Target, a MEDS domain-containing protein from Halarchaeum sp. CBA1220: MSSEISWRLFSPAFTMKDTQTSNDQPDSPASSAGTEHSFTQVAHQALRDARYIDRQLDGAADQIIIAADDLDYAWTVTIAFLAQHEVREQAGSSIVTTERDADAIERDFERFLPDHRFGILDLDADQQSRPYRDPPVHTLSNTGDFTSLFLTLDQIDSGFNGNSSLLVHSLDALVAETSVETVTRLLKLFEWKHSATPQIFTLDLERCSDRSLENIRSVVDTLIRIEGAPDGTWITVE

Starting design, a 70-residue minibinder: MSISERADDSLRLALLLLVKRRGGPEVREFARRFGFADAEEFSRAIFSYETVRPDRDELRELLDRFLDRR

Computed backbone of the complex, before any changes:
């Protein structure tokens, strides 16, 4: 029922394996729910939200902030978006992470795209480079070593045969380690680089002041807010 | 030097490294101000350790002006 959600969700015949005509699926409205169920429900919602965001953007934005009151949900939506984009554009993803380790990233991405193409730059200073891992994991000595960050991203991007996208997870963590002024400069340098598109930056609304958010918003193309209430999720495209 | 100051310095150096890939008119003018013919020569000098550096404060201000431009 829910065992193959990640790559099934991207199949043109999104039909659960065997299509309705080839199996006896019950008329159960929520038959996909369960232990992996709960994540399956979240993944289905995240995929719908990623498709909505993709339609609203209509290919027009190069730098996109996905800001949310639940950063874990923003992460899931973003991974769904990137997985969809990888298939459509035959692209790889360069992923800069501040908190999620490479094994967690791979697990989450595999739920949407088993044949994922990405490289990981882990900014957690306690992580070690793992060059024999597939995909390899790159690290920096210091989180604020942006010189090495850009050099490493060039290395990751050169491993893709063509298009690439960028994910930075998350901007609020970078602001906390440095400053909002440093992060706005970083965003401008990413824009100037032009080596990857789209560029997606996640942000935890619960860890970012309104003034910091206003400053960051002023230097990107689009801000997407994902905010929840017990009864549903609100998505605002600004 | 604070973490934020080191990060800003690192962004300035990242800009210098990226200049050799673009050669844009603005970056070429910065390189010329420091006595280099173009951004590529400026980049080579950084990697070769051959050049007597201009005043660091002046270079920092020029790089900040570029990073703060729209």
């Amino acid at each position: 029922m829910s065992s193959e959600i990640s790559w099934r969700l991207f199949s043109p015949a999104f039909t659960m394996k065997d299509t309705q005509t080839s199996n006896d699926q019950p008329d159960s409205p929520a038959s996909s729910a369960g232990t992996e169920h709960s994540f399956t429900q979240v993944a289905h919602q995240a995929l719908r939200d990623a498709r909505y965001i993709d339609r609203q953007l209509d290919g027009a934005a190069d730098q996109i902030i996905i800001a949310a009151d639940d950063l874990d949900y923003a992460w899931t939506v973003t991974i769904a978006f990137l997985a969809q984009h990888e298939v459509r554009e035959q692209a790889g993803s360069s992923i800069v992470t501040t908190e999620r380790d490479a094994d967690a990233i791979e697990r989450d991405f595999e739920r949407f795209l088993p044949d994922h193409r990405f490289g990981i730059l882990d900014l957690d200073a306690d992580q070690q480079s793992r060059p024999y891992r597939d995909p390899p994991v790159h690290t920096l000595s210091n989180t604020g070593d942006f010189t090495s960050l850009f050099l490493t991203l060039d290395q990751i991007d050169s491993g893709f045969n063509g298009n690439s996208s960028l994910l930075v997870h998350s901007l609020d963590a970078l602001v906390a380690e440095t400053s909002v002024e440093t992060v706005t400069r970083l965003l401008k340098l990413f824009e100037w680089k032009h080596s990857a598109t789209p560029q997606i930056f996640t942000l935890d609304l619960e860890r970012c002041s309104d003034r910091s958010l206003e400053n960051i918003r002023s230097v990107v193309d689009t801000l997407i807010r994902i905010e929840g209430a017990p009864d549903g999720t609100w998505i605002t495209v600004e | 030097m604070s973490i934020s100051e080191r990060a800003d310095d690192s962004l300035r150096l990242a800009l210098l490294l990226l200049v050799k890939r673009r050669g844009g008119p603005e970056v070429r003018e910065f390189a010329r101000r420091f006595g280099f013919a173009d951004a590529e020569e400026f980049s080579r000098a950084i990697f070769s350790y051959e050049t007597v550096r201009p005043d660091r404060d002046e270079l920092r201000e020029l790089l900040d002006r570029f990073l703060d431009r729209r």

The site is mostly helical. Hydrophobic target residues F146, F150, L186, L189 and W192 lie among polar ones, including T147, D154, T182, R185, K188 and K193. Residues numbered above 70 always belong to the target, and all mutations are in the binder.

The binder's first helix lies along this site. Its L11, L15 and L18 meet the hydrophobic residues, S10 hydrogen-bonds to target T147, and D8 forms a salt bridge with target R185. The fourth helix adds contacts to target R185, K188 and W192. Each candidate is made from the current lead, the best design so far, and is compared with it. All structures and binding outcomes here are computed, and none is measured.

## Candidate 1

Does L13->E/S43->R/L67->V sacrifice binding strength?

Result: Yes, a great deal of predicted strength is sacrificed.

In the starting design, L13 in the first helix rests against target T147, and L67 in the fourth lies against target R185. S43, in the third helix, has no lasting contact. Glutamate puts a charge in place of a nonpolar contact, and valine shortens the reach toward R185. The variant has no reliable bound position, so its contacts cannot be read and the three mutations cannot be separated. The starting design remains the lead.

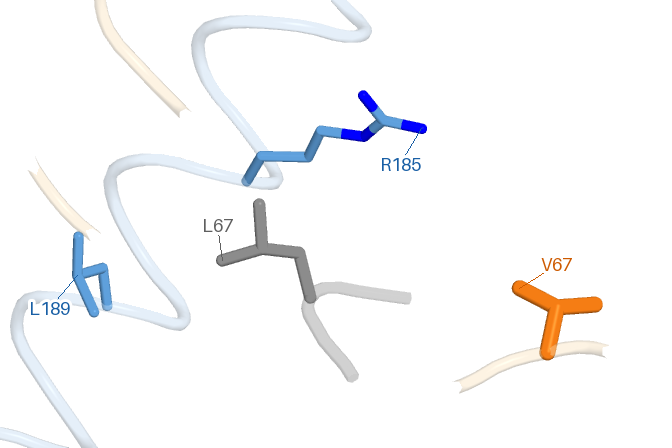
L67->V near target R185 and L189, overlaid on the earlier design's pose, with the old side chain gray, the new one orange and target residues blue. Here and below, any dashes link polar atoms that lie close in one sampled model; the text counts only contacts that most of the models share.

## Candidate 2

Does E26->M/L62->R/R69->D weaken binding?

Result: No, it is predicted to strengthen it.

E26, in the second helix, has no regular partner on the target, whereas M26 reaches target W192. Methionine's flexible, nonpolar chain suits an aromatic ring. Position 62 stays out of the interface. Position 69, in the tail, keeps its backbone hydrogen bond to target K188, and an acid may be more welcome than arginine near that lysine. Elsewhere, binder F66 gains contact with K188 and A7 loses target T178.

No single mutation can take the credit, and all three are carried forward in the new lead.

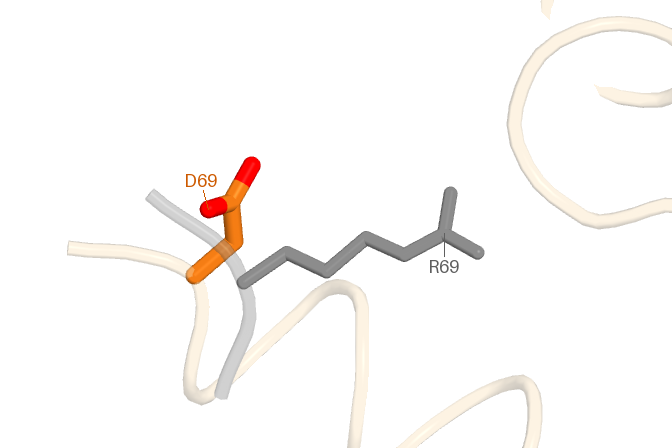
R69->D, with no target residue close enough to be drawn.

## Candidate 3

What would you expect A14->E/L18->I/V19->A to do to the strength of binding, if anything?

Result: Probably weaken it severely, according to the prediction.

All three positions lie on the first helix. In the current lead, A14 sits against target F150, L18 touches F150, L189, W192 and K193, and V19 meets W192. Glutamate brings bulk and charge up to an aromatic ring, isoleucine branches closer to the backbone than leucine, and alanine offers W192 less surface. Any of these could contribute, but the variant cannot be placed with confidence. The lead is unchanged.

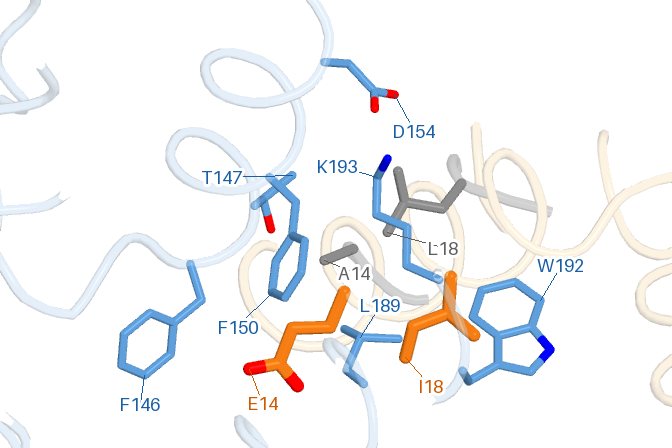
L18->I and A14->E overlaid on the earlier design's pose, with target residues including F150, L189, W192 and K193.

## Candidate 4

Weaker or stronger: the binder with D8->L/L18->E/L67->V?

Result: Much weaker, as modelled.

Binder D8 hydrogen-bonds to target T182 and pairs with R185, and leucine can do neither. L67->V shortens another side chain that meets R185, while L18->E brings a charge to the area around target W192 and K193. No dependable pose emerges to show which matters most. This is the second setback involving V67, which casts suspicion on it without isolating it. None of the mutations is kept.

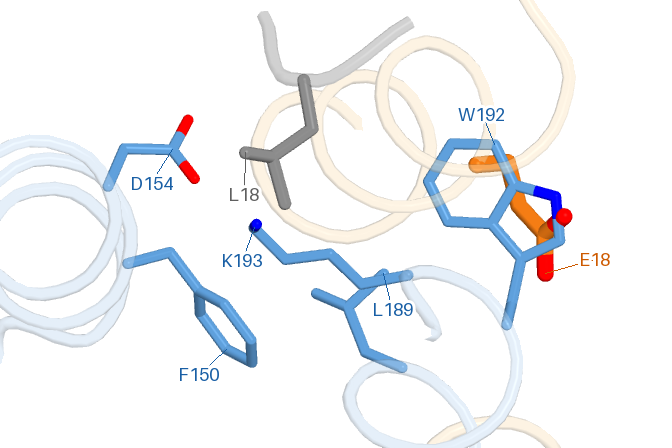
L18->E overlaid on the earlier design's pose, among target F150, D154, L189, W192 and K193.

## Candidate 5

Does the L15->F variant still hold onto the target as well as before?

Result: Yes, and it is predicted to hold on even better.

L15, in the middle of the first helix, lies against target L189 and W192. F15 keeps both partners, and binder A7 regains its contact with target T178. Because the mutation comes alone, the gain is its own. The likely reason is that a broad aromatic ring covers this hydrophobic patch more fully than leucine does. F15 joins the current lead.

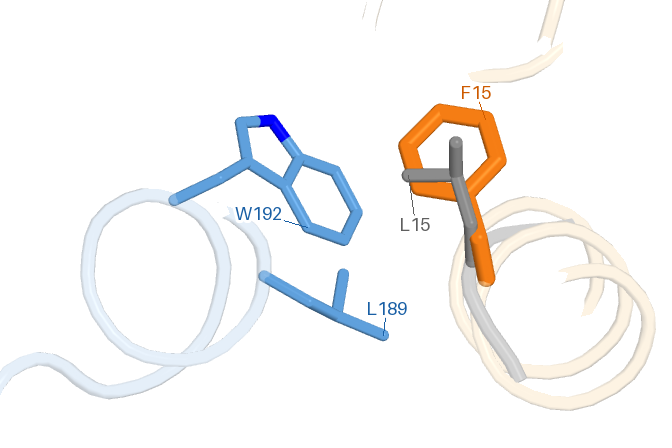
L15->F beside target L189 and W192.

## Candidate 6

Does A14->Q cost the binder any strength?

Result: Yes, the computed loss is large.

A14 presents just a methyl group to target F150. With the longer, polar glutamine, the model finds no convincing bound arrangement. The space probably suits a small nonpolar side chain, a reading that also fits the glutamate in candidate 3. The lead keeps A14.

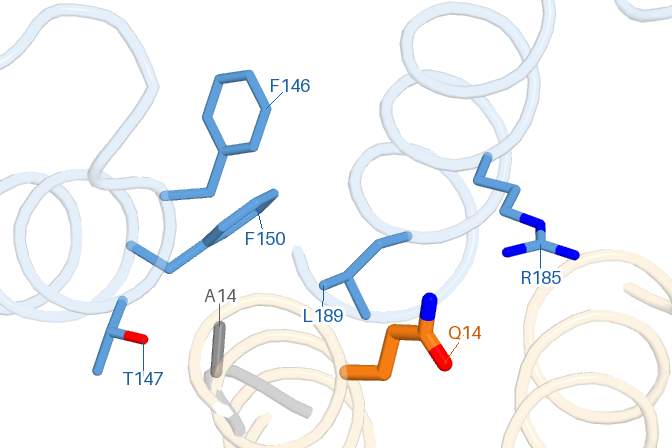
A14->Q overlaid on the earlier design's pose, with target residues including F146, T147 and F150.

## Candidate 7

Does I3->R/G24->S/V27->A weaken binding?

Result: Yes, it does, and by a wide margin in the prediction.

I3, at the start of the first helix, only grazes target E177, while R3 forms a salt bridge with it. Positions 24 and 27, in the second helix, make no persistent target contact before or after. The contacts therefore do not explain the loss. Replacing a glycine or trimming a valine might disturb the binder's own fold, and a new salt bridge is no guarantee of a better design. The lead stands.

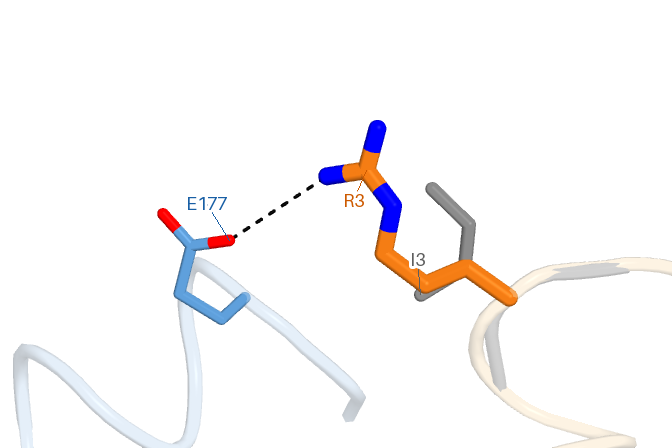
I3->R beside target E177.

## Candidate 8

What effect, if any, would you expect from L67->V alone?

Result: Probably far weaker binding, the model says.

L67 lies against target R185, whose long side chain offers nonpolar surface as well as a charge. The valine variant has no trustworthy pose. Valine is shorter and less comfortable in a helix, so it may both lose that contact and unsettle the fourth helix. This mutation could be enough to account for candidates 1 and 4, which leaves their other mutations unjudged. L67 stays.

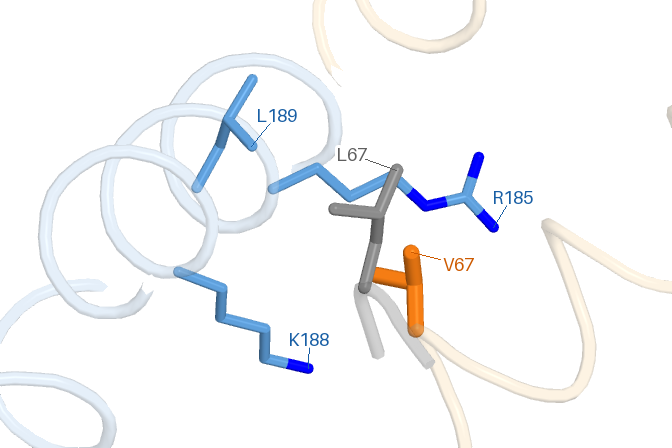
L67->V near target R185, K188 and L189.

## Candidate 9

Weaker or stronger: the binder with P25->S/V52->T/L63->F?

Result: Predicted to be far weaker.

These residues sit in the second, third and fourth helices, and none is in sustained contact with the target. Even so, the variant cannot be positioned reliably. Lost side-chain contacts offer no explanation, though removing a proline, adding a hydroxyl or enlarging a leucine could alter how the binder's helices fit together. The current lead is retained.

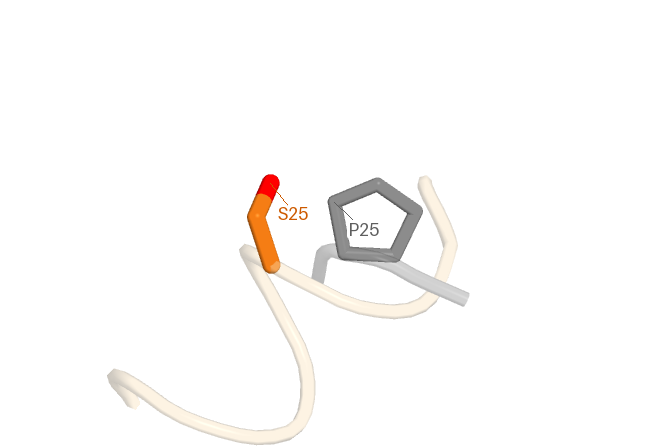
P25->S, with no target residue near enough to appear.

## Candidate 10

Does the S4->Y/D8->T/L18->H variant grip the target as well as the current lead?

Result: No, its predicted grip is much poorer.

Early in the first helix, S4 hydrogen-bonds to target S179 and T182, and D8 engages T182 and R185. Tyrosine is far bulkier than serine, and threonine lacks the charge for a salt bridge. Histidine puts a polar ring where L18 meets target F150, W192 and K193. The variant's placement is too uncertain to assign the loss to any one change, and all three are dropped.

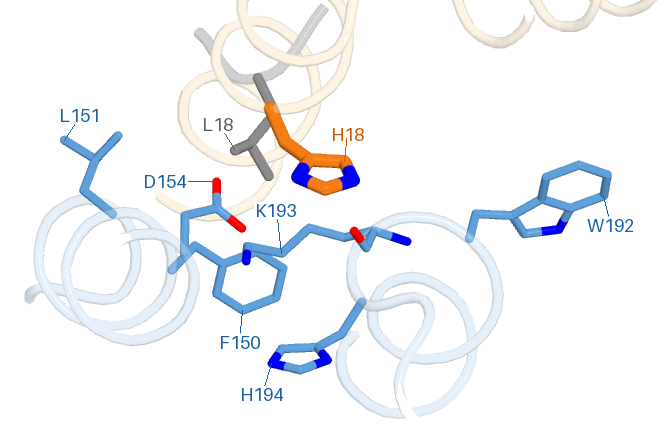
L18->H with target residues including F150, D154, W192 and K193.

## Candidate 11

Does K20->V sacrifice binding strength?

Result: Yes, the model gives up some strength.

Position 20 is late in the first helix, and neither lysine nor valine keeps contact with the target there. The cause is not visible at the interface. Valine's poorer fit to helices, or the loss of a charge, may affect the binder itself. The lead keeps K20.

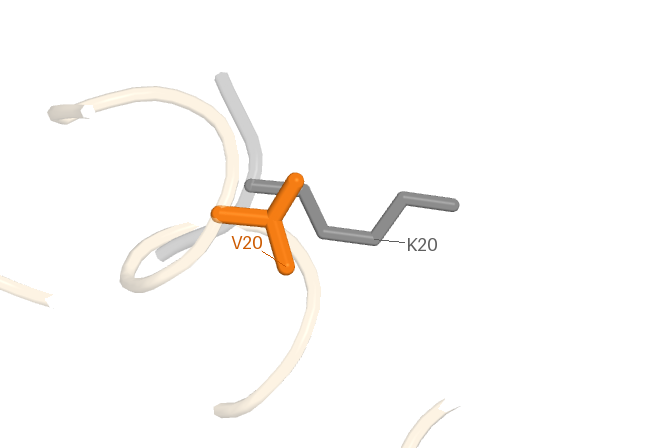
K20->V, with no target residue within drawing range.

## Candidate 12

Does R70->V weaken binding?

Result: Yes, predicted binding falls sharply.

R70, the binder's last residue, rests against target V219. V70 loses that contact and only brushes K188. The effect spreads to the fourth helix, where F66 loses target W192 and L67 loses target R185. Arginine's long side chain may anchor the tail and so hold that helix in place. The mutation is not kept.

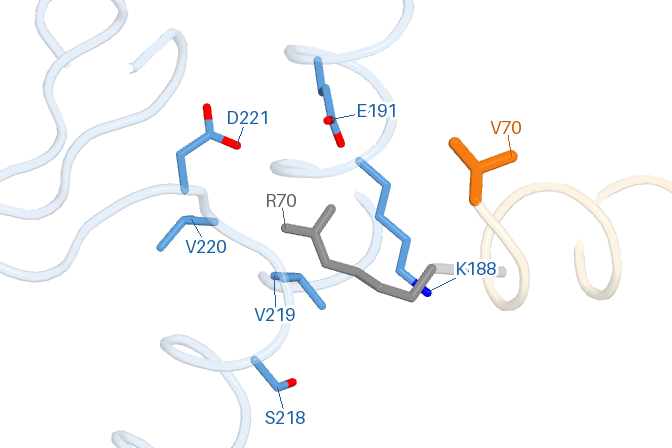
R70->V with target residues including K188, S218 and V219.

## Candidate 13

How would you expect I3->N/L18->R/F30->V to affect binding, if at all?

Result: Probably a steep drop, going by the model.

N3, like I3, hardly reaches target E177. R18 forms a salt bridge with target D154 and still touches K193, but gives up leucine's contacts with F150 and W192. In the second helix, F30->V removes another contact with W192. Binder S4 gains a contact with target T178.

The new interactions apparently do not make up for uncovering the tryptophan, although the mutations cannot be weighed separately. The lead does not change.

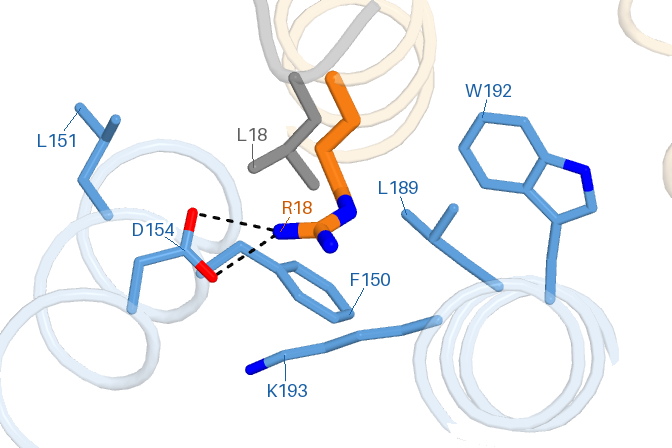
L18->R with target residues including F150, D154, W192 and K193.

## Candidate 14

Weaker or stronger: the binder with I3->R/M26->A/D69->E?

Result: Weaker by far, in the prediction.

In the current lead, I3 and M26 are only in marginal contact with target E177 and W192, respectively, and D69 hydrogen-bonds to target K188 through its backbone. Alanine shortens the reach toward W192, while glutamate keeps the charge at position 69. No credible pose is found, and these modest contacts do little to explain why. R3 has now appeared in two poor candidates, but never alone. All three mutations are set aside.

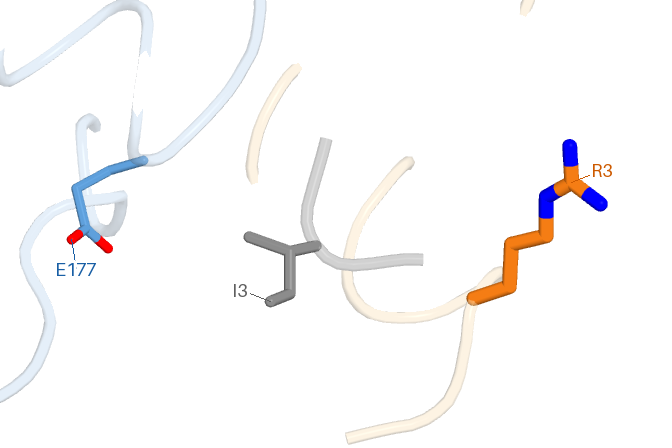
I3->R near target E177, overlaid on the earlier design's pose.

## Candidate 15

Does the L13->E/L18->E/D69->E variant still hold onto the target as well as before?

Result: Yes, and the model has it holding on better.

E18 loses leucine's contact with target F150, but still lies against W192 and K193 and adds a salt bridge to K193. Glutamate seems able to serve both residues, with its methylene groups against the ring and its charge toward the lysine. E13 retains only a faint contact with target T147, and E69 likewise with K188.

There are apparent costs: E18 is near the like-charged target D154, binder R21 is near the like-charged K193, and A7 loses target T178. The salt bridge is a plausible source of the gain, but it is not isolated. Each of these mutations appeared earlier in a poor candidate, so a group's outcome need not apply to its members. All three are carried forward.

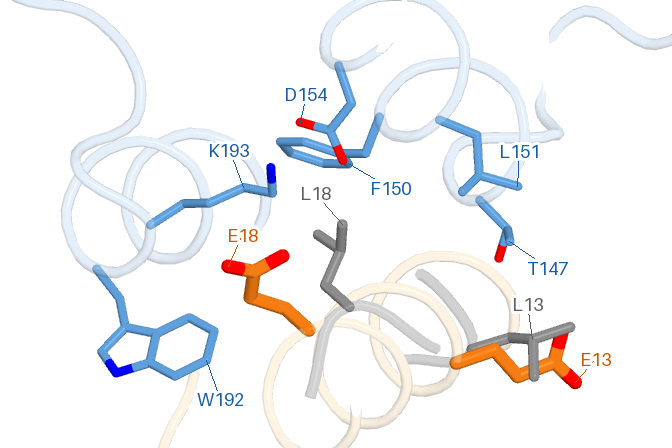
L18->E and L13->E with target residues including T147, F150, D154, W192 and K193.

## The final lead

Candidate 15 is the best design overall: MSISERADDSLREAFLLEVKRRGGPMVREFARRFGFADAEEFSRAIFSYETVRPDRDELRERLDRFLDER

Relative to the start, it carries L13->E/L15->F/L18->E/E26->M/L62->R/R69->E. Its predicted binding is far better, and its interface is modelled with confidence.

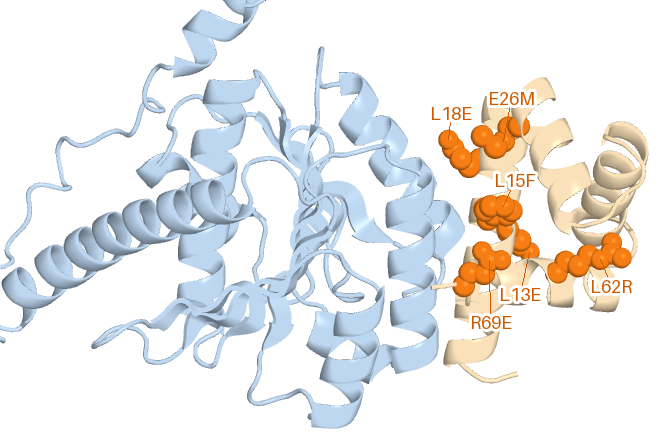
The final complex, with the target pale blue, the binder pale orange and side chains that differ from the start shown as orange spheres.

## What this target wants

The predictions favor a helix that covers the target's hydrophobic residues. Phenylalanine at binder position 15 suits L189 and W192, and a small alanine at 14 suits F150. A7 and L11 cover target F146, while V19, F30 and F66 surround W192, though none of these is mutated alone.

Polar partners border this core. Binder S10 hydrogen-bonds to target T147, and the acids D8, D64 and D68 pair with R185. At position 18, the best design has a glutamate that reaches K193 while staying against W192. At the binder's far end, the predictions favor leucine at 67 against R185 and arginine at 70 against V219.

They disfavor long polar side chains at 14 and valine at 20, 67 or 70. Grouped mutations also suggest caution about removing the acid at 8, trading away W192 contacts for a salt bridge, or assuming that a residue away from the interface is free to change.